Target, pyocin activator protein PrtN: MNTQFLLMAQYDGAAIIPLERVCADYFSHLTPEKMKMKVAAGEIDLPLVRMENSQKSARGVHLTDLANYLDERHRTAKEEHEKLMGRRTLRRAS

Starting minibinder, 66 residues: DFIKDFINLFRVAIGKIESPEDLKAAKELLKKLERKLKKAKISKKKRKEYKEQIEEFKKKIEELEQ

Folding the sequences together gives this model.
């Protein structure tokens, strides 16, 4: 799967996506303000782009960083699922 | 420069095309890029340069369809 192509199609080729759109599309349980807090706390490993040098400036997410984040979440979920399937297989063999 | 950024994002993604679905997505995005280039307020030199890069992408996609 080519996540970068899918995101480019979704966001019309924009390199920086407004944080509010990213939240609405991929973090629907978070407001942009809560997203900023979780990123600052290291809970979400997704760089936020400030469009100006002000702390009050709008935030965005670079499209490639979002693609990498989604791919990492997918990889982690797949690894956990495979561990679950391995545990079920071992119990059956017994 | 929106067009330059779009082209750079596209170049990365095209190197990882693995499926007919990827090829379809690439063609759709090239159409979008062409429409945006037509409307862009850029120099004639940059417009020509970007058009040449788009033609290279089209040739690459045709080769991958073979």
């Amino acid at each position: 799967m080519n996540t970068q192509f899918l995101l480019m199609a979704q966001y019309d080729g924009a390199a920086i996506i407004p944080l509010e759109r990213v939240c609405a599309d991929y973090f629907s349980h978070l407001t942009p303000e809560k997203m900023k807090m979780k990123v600052a706390a290291g809970e979400i490993d997704l760089p936020l782009v400030r469009m100006e040098n002000s702390q009050k400036s709008a935030r965005g997410v670079h499209l490639t960083d979002l693609a990498n984040y989604l791919d990492e979440r997918h990889r982690t979920a797949k690894e956990e699922h495979e561990k679950l399937m391995g545990r079920r297989t071992l119990r059956r063999a017994s | 420069d929106f067009i330059k950024d779009f082209i750079n994002l596209f170049r990365v993604a095209i190197g990882k095309i693995e499926s007919p679905e990827d090829l379809k997505a690439a063609k759709e995005l090239l159409k979008k890029l062409e429409r945006k280039l037509k409307k862009a307020k850029i120099s004639k030199k940059k417009r020509k340069e970007y058009k040449e890069q788009i033609e290279e992408f089209k040739k690459k996609i045709e080769e991958l369809e073979q």

The site is a largely helical surface near the target's N-terminus. It includes hydrophobic Phe5, Leu6, Met8, Ala9 and Leu63, bordered by polar Asn2, Gln4, Asp12, Thr64 and Asn68. The binder meets it with its first two helices and the loop between them. All structures and binding effects here are computed predictions, not measurements.

## Variant 1

A13L+A26Y is predicted to impair binding severely. In the starting design, both binder alanines lie against target Phe5, and Ala13 also contacts Gln4 and forms a backbone hydrogen bond with Asn2. The variant has no reliable modelled placement, possibly because the larger side chains do not fit. The starting design remains the current lead.

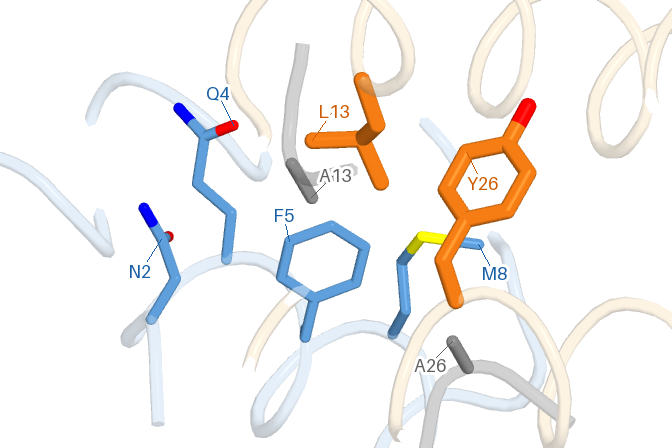
A13L+A26Y near target Asn2, Gln4, Phe5 and Met8, with old side chains gray, new ones orange and target residues blue. Here and below, any dashes link polar atoms that lie close in one sampled model; the text counts only contacts that most of the models share.

## Variant 2

For V12I+A26G, the predicted effect is strongly positive. In helix 1, Val12 rested on target Gln4, whereas Ile12 lightly touches Gln4 and Thr64. In helix 2, Gly26 keeps only a trace of the alanine's contact with target Phe5. These lighter contacts do not explain the gain, though glycine may give the aromatic ring more room. Both substitutions enter the current lead.

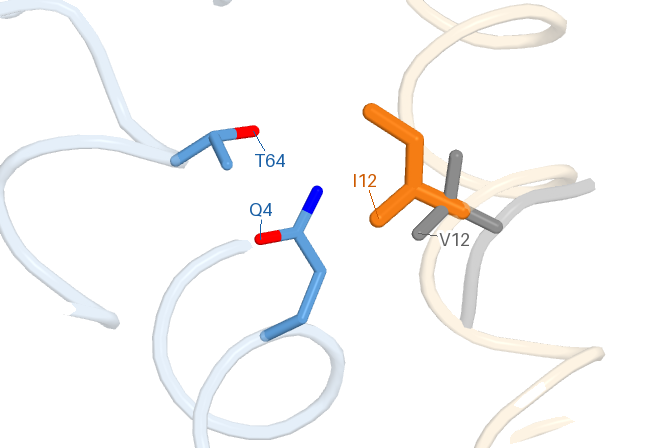
V12I beside target Gln4 and Thr64.

## Variant 3

I14L+K60E leaves predicted binding essentially unchanged. Binder position 14 grazes target Phe5 with either isomer, and position 60, in helix 3, makes no stable target contact with either charge. Neither substitution is kept.

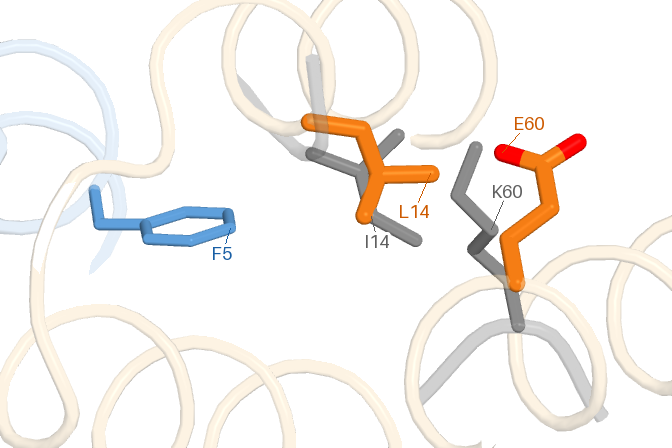
Close-up of I14L+K60E with target Phe5.

## Variant 4

I17V+A25M is predicted to improve binding. In helix 2, Ala25 reached only target Phe5, while the longer, flexible Met25 also covers Leu6. In the loop, Val17 gives up isoleucine's packing on Phe5 and just brushes it and Asn2. Binder Ile14 settles onto Phe5, although Phe2 and Lys36 lose packing on target Ala14 and Asp12, respectively. Wider hydrophobic coverage may account for the gain, and the pair is carried forward.

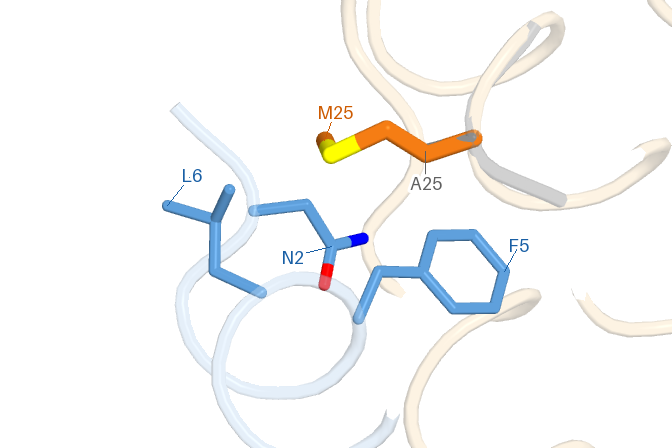
A25M with target Asn2, Phe5 and Leu6.

## Variant 5

F10L+V17A has a large negative predicted effect. Binder Phe10 spans target Phe5 and Met8, but Leu10 holds only Met8. Ala17, like valine, is marginal to Asn2 and Phe5. Helix 2 contacts also rearrange, with binder Met25 trading target Leu6 for Ala9. Shrinking both side chains together may leave Phe5 poorly enclosed, and the current lead stands.

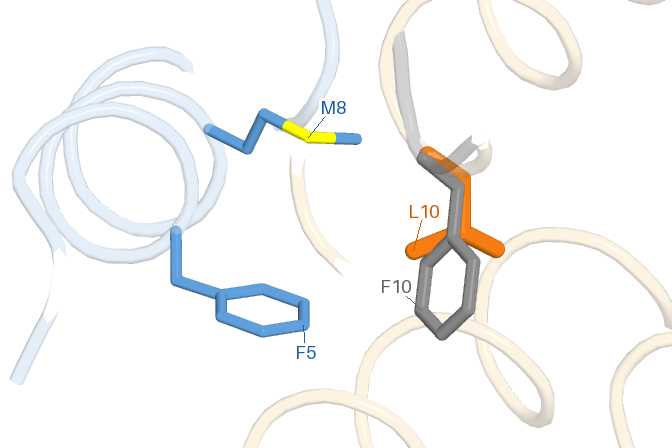
F10L beside target Phe5 and Met8.

## Variant 6

V17I+G26A, which restores two starting residues, is predicted to impair binding. Both turn light contacts with target Phe5 into firmer packing, but binder Ile14 loses its hold on that ring. Added bulk here may displace a neighbor instead of improving the fit. Val17 and Gly26 stay.

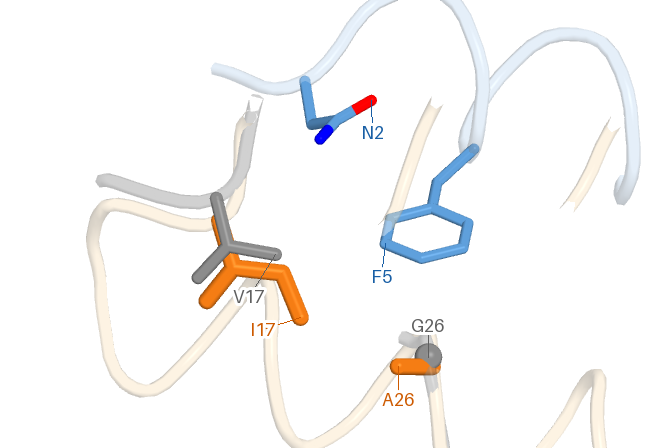
V17I+G26A with target Asn2 and Phe5.

## Variant 7

The predicted effect of D5E+A13I is strongly negative, and the variant is set aside. Binder Asp5 had rested on target Ala15, and Ala13 against Asn2, Gln4 and Phe5. No dependable complex emerges for the variant. As in variant 1, a branched side chain at position 13 may be too large, though neither variant tests it alone.

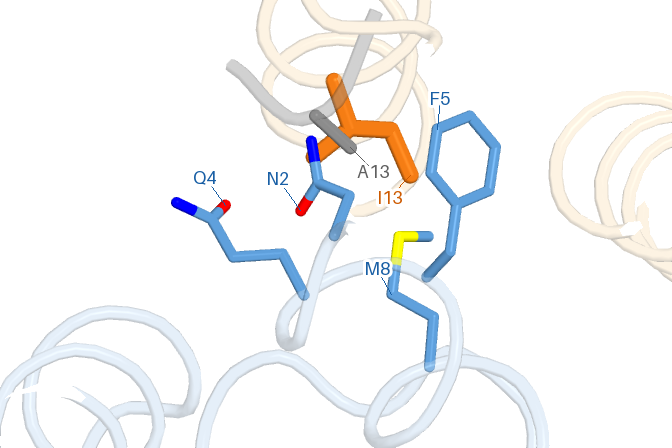
A13I among target Asn2, Gln4, Phe5 and Met8.

## Variant 8

L9Y+K16S is predicted to impair binding sharply. Binder Leu9 sits among target Met8, Ala15 and Leu63 and makes a backbone hydrogen bond with Gln4, while Lys16 only skims Asn2 and Asn68. The variant cannot be placed with confidence. A rigid, hydroxyl-bearing ring plausibly misfits leucine's hydrophobic recess, and neither change is adopted.

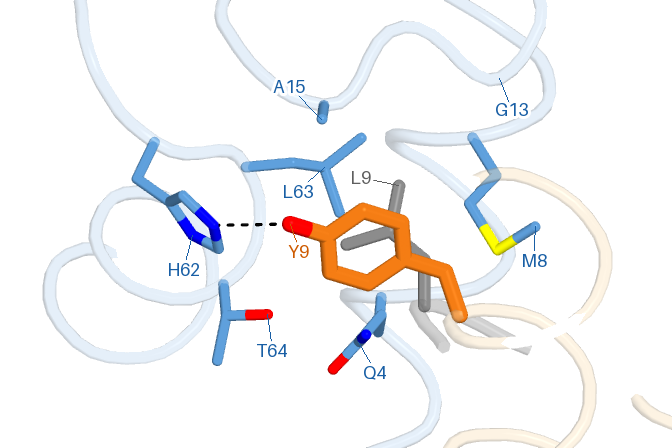
L9Y with target Gln4, Met8, Gly13, Ala15, His62, Leu63 and Thr64.

## Variant 9

With D5W+L29Y, the predicted effect is strongly negative. Aromatic rings replace binder Asp5, next to target Ala15, and Leu29, which lies across target Phe5, Met8 and Ala9. The binding geometry becomes uncertain, and either ring could be obstructing close approach. The current lead is retained.

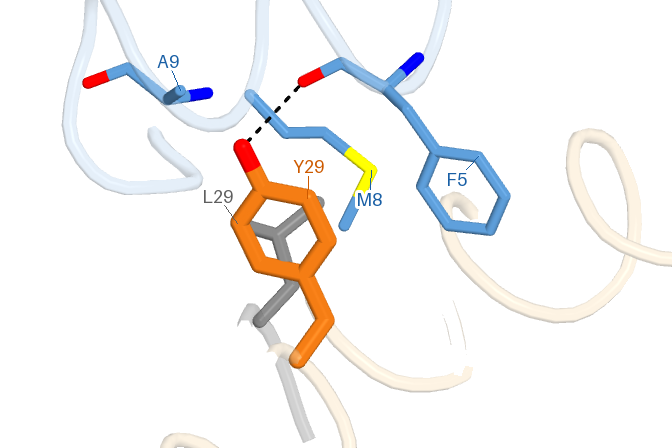
L29Y beside target Phe5, Met8 and Ala9.

## Variant 10

I14A+G26Y is predicted to impair binding greatly and is dropped. Tyr26 presses on target Phe5, which glycine only grazed, while Ala14 loses most of isoleucine's contact with it. Binder Val17 gains packing on Phe5 and Lys16 a backbone hydrogen bond with Asn2, but Ile12 and Asp22 lose packing on target Gln4 and Asn2, respectively. The tyrosine may force a poorer seating.

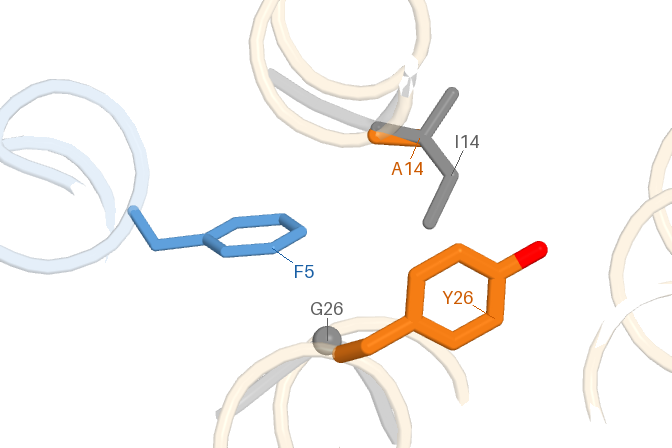
I14A+G26Y around target Phe5.

## Variant 11

The predicted effect of F10L+A13G is neutral, so the current lead holds. Leu10 this time keeps both target Phe5 and Met8. Gly13 sheds alanine's packing on Gln4 and Phe5 but preserves the backbone hydrogen bond with Asn2. Binder Lys16 now hydrogen-bonds to target Asn68, and Val17 engages Phe5. Compared with variant 5, this suggests that leucine's tolerability depends on its neighbors.

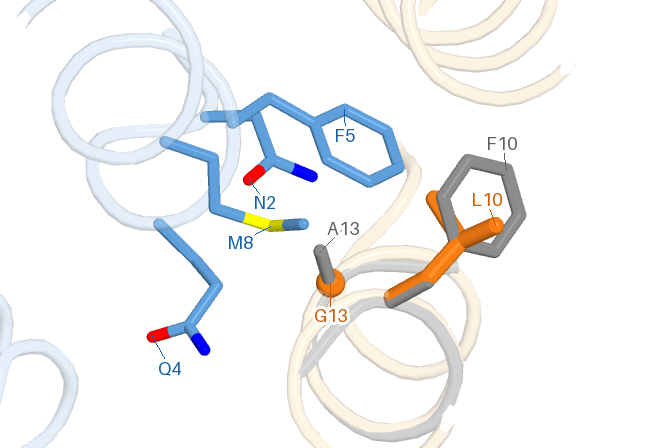
F10L+A13G with target Asn2, Gln4, Phe5 and Met8.

## Variant 12

D5S+I12R is predicted to impair binding substantially. Ser5 retains little of the aspartate's contact with target Ala15. Arg12 hydrogen-bonds to target Thr64 but lacks isoleucine's packing on Gln4 and Thr64, and binder Leu9 loses target Leu63. The new polar bond apparently cannot repay the lost packing, and both substitutions are discarded.

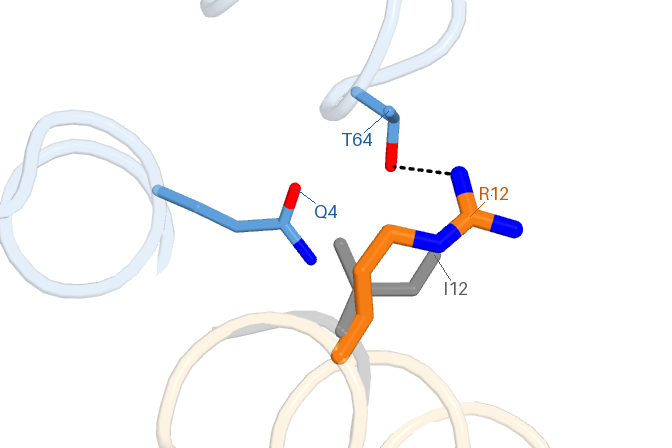
I12R beside target Gln4 and Thr64.

## Variant 13

For A13G+K32N, the predicted effect is positive. Gly13 again gives up packing on target Gln4 and Phe5 while keeping the backbone bond with Asn2, and binder Val17 again closes onto Phe5. In helix 2, the salt bridge from Lys32 to target Asp12 becomes a hydrogen bond from the shorter, neutral Asn32. Smaller residues may permit a closer fit, although their contributions cannot be separated. This variant becomes the current lead.

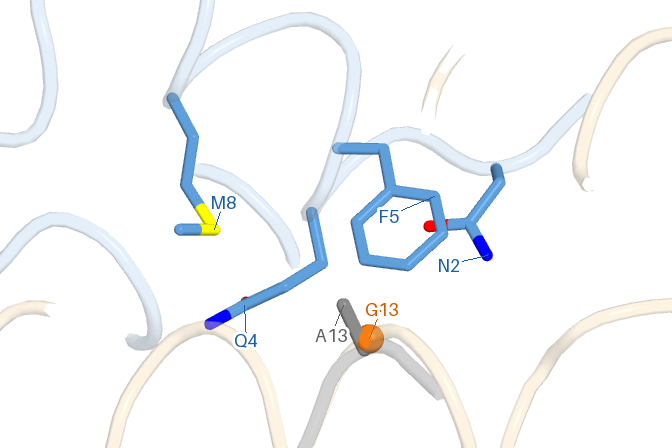
A13G with target Asn2, Gln4, Phe5 and Met8.

## Variant 14

I14L+Q53D makes no appreciable difference to predicted binding and is not taken up. Leucine rests on target Phe5 as isoleucine does, and binder position 53, in helix 3, has no persistent target contact before or after.

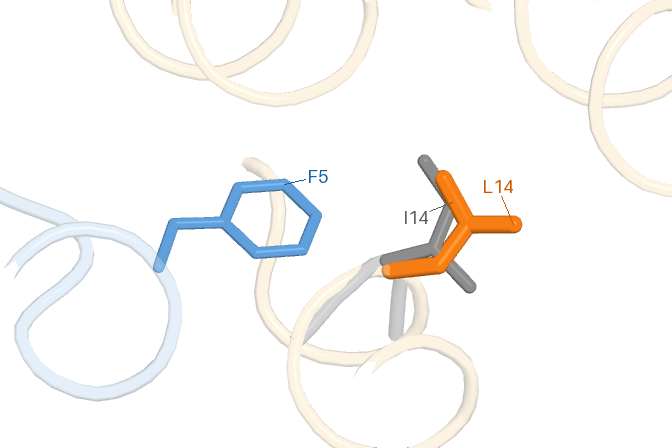
I14L beside target Phe5.

## Variant 15

I14N+M25H has a strongly negative predicted effect. Binder Ile14 and Met25 both cover target Phe5, and Met25 also covers Leu6. With polar replacements, no trustworthy arrangement is found, probably because burying polar groups against this greasy patch is costly. The current lead is unchanged.

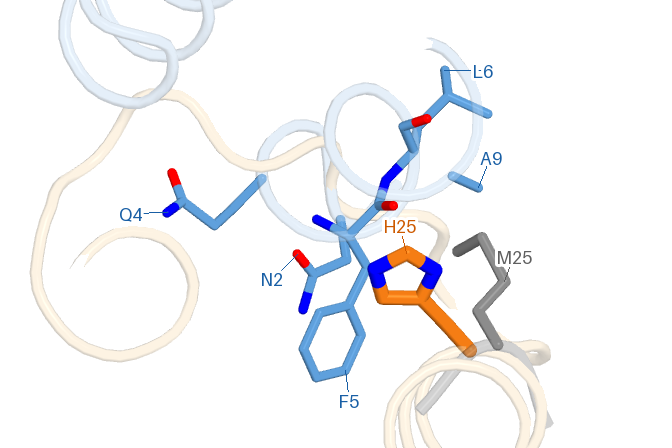
M25H, with the variant overlaid on the earlier design's pose, near target Asn2, Gln4, Phe5, Leu6 and Ala9.

## Variant 16

Predicted binding is about level with I14L+M25L. Leu14 preserves the contact with target Phe5, and Leu25 those with Phe5 and Leu6. Hydrophobic character seems to matter more here than exact shape. Ile14 and Met25 remain.

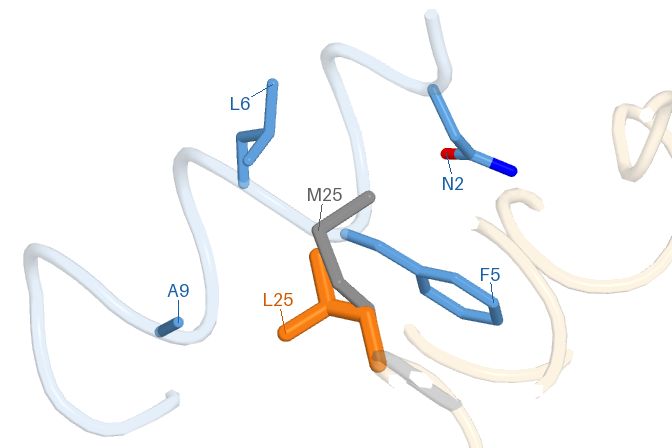
M25L with target Asn2, Phe5, Leu6 and Ala9.

## Variant 17

I12T+E18K is neutral in its predicted effect, and neither is retained. Thr12, β-branched like isoleucine, still lies against target Gln4 but no longer against Thr64, suggesting that the latter contact is dispensable. Binder loop position 18 has no lasting target contact with either charge.

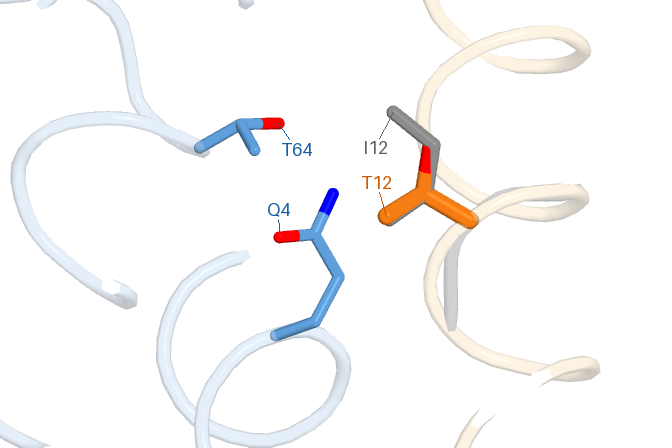
I12T beside target Gln4 and Thr64.

## Variant 18

K16F+L29E is predicted to impair binding. Phe16 cannot make lysine's hydrogen bond to target Asn68 and only brushes Asn2. Glu29 keeps leucine's contacts with target Phe5, Met8 and Ala9, but puts a charge against nonpolar groups, a likely penalty. Binder Val17 also loses its packing on Phe5, and Asn32 its bond to target Asp12. The current lead stays.

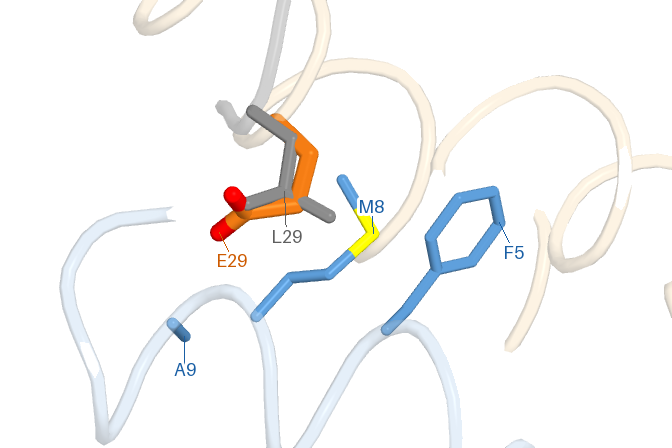
L29E against target Phe5, Met8 and Ala9.

## Variant 19

I14V+M25I produces no clear change in predicted binding and is not adopted. The shorter Val14 makes only slight contact with target Phe5, while Ile25 covers Phe5 and Leu6 as methionine does. Modest aliphatic exchanges again appear tolerated.

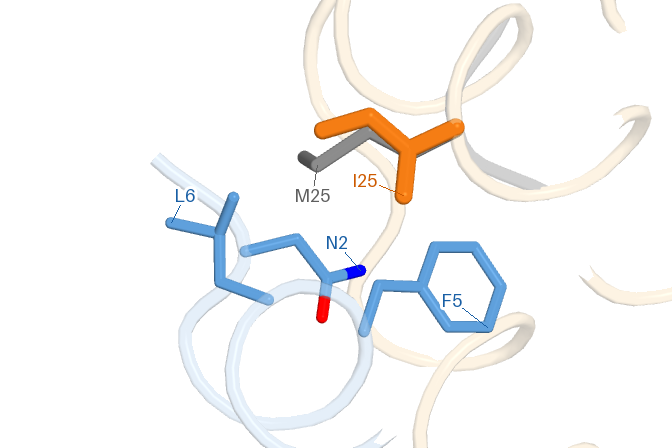
M25I with target Asn2, Phe5 and Leu6.

## Final design and interface preferences

Variant 13 is the best design overall, carrying V12I+A13G+I17V+A25M+A26G+K32N. Its interface is modelled with confidence, and its predicted binding is far better than that of the starting design.

Final sequence: DFIKDFINLFRIGIGKVESPEDLKMGKELLKNLERKLKKAKISKKKRKEYKEQIEEFKKKIEELEQ

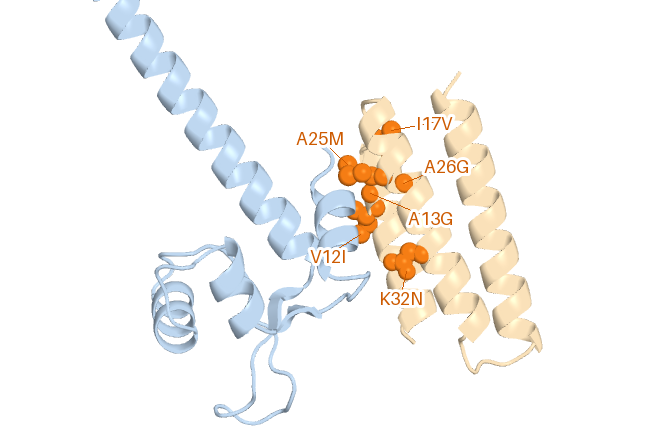
The whole final complex, with the target pale blue, the binder pale orange and side chains that differ from the start as orange spheres.

The predictions favor a close hydrophobic enclosure of target Phe5 and its neighbors, built from binder Phe10, Ile14, Val17, Met25 and Leu29. Positions 14 and 25 accept several medium-sized aliphatic residues, while positions 13 and 26 fare best as glycine, apparently leaving room for the target. Binder Phe6 and Leu9 cover target Met8, with Leu9 also reaching Ala15 and Leu63. Position 12 suits a compact branched residue such as isoleucine or threonine against target Gln4.

At the rim, the favored design has hydrogen bonds from the Gly13 backbone and Asp22 to target Asn2, from Lys16 to Asn68, and from Asn32 to Asp12, which also forms a salt bridge with binder Lys36. Charge changes at binder positions 18, 53 and 60 show no predicted benefit.

Because substitutions come in pairs, individual liabilities are inferred. The predictions argue against bulky residues at binder positions 13 and 26, tyrosine at 9 or 29, arginine at 12, and polar or charged side chains at 14, 25 and 29.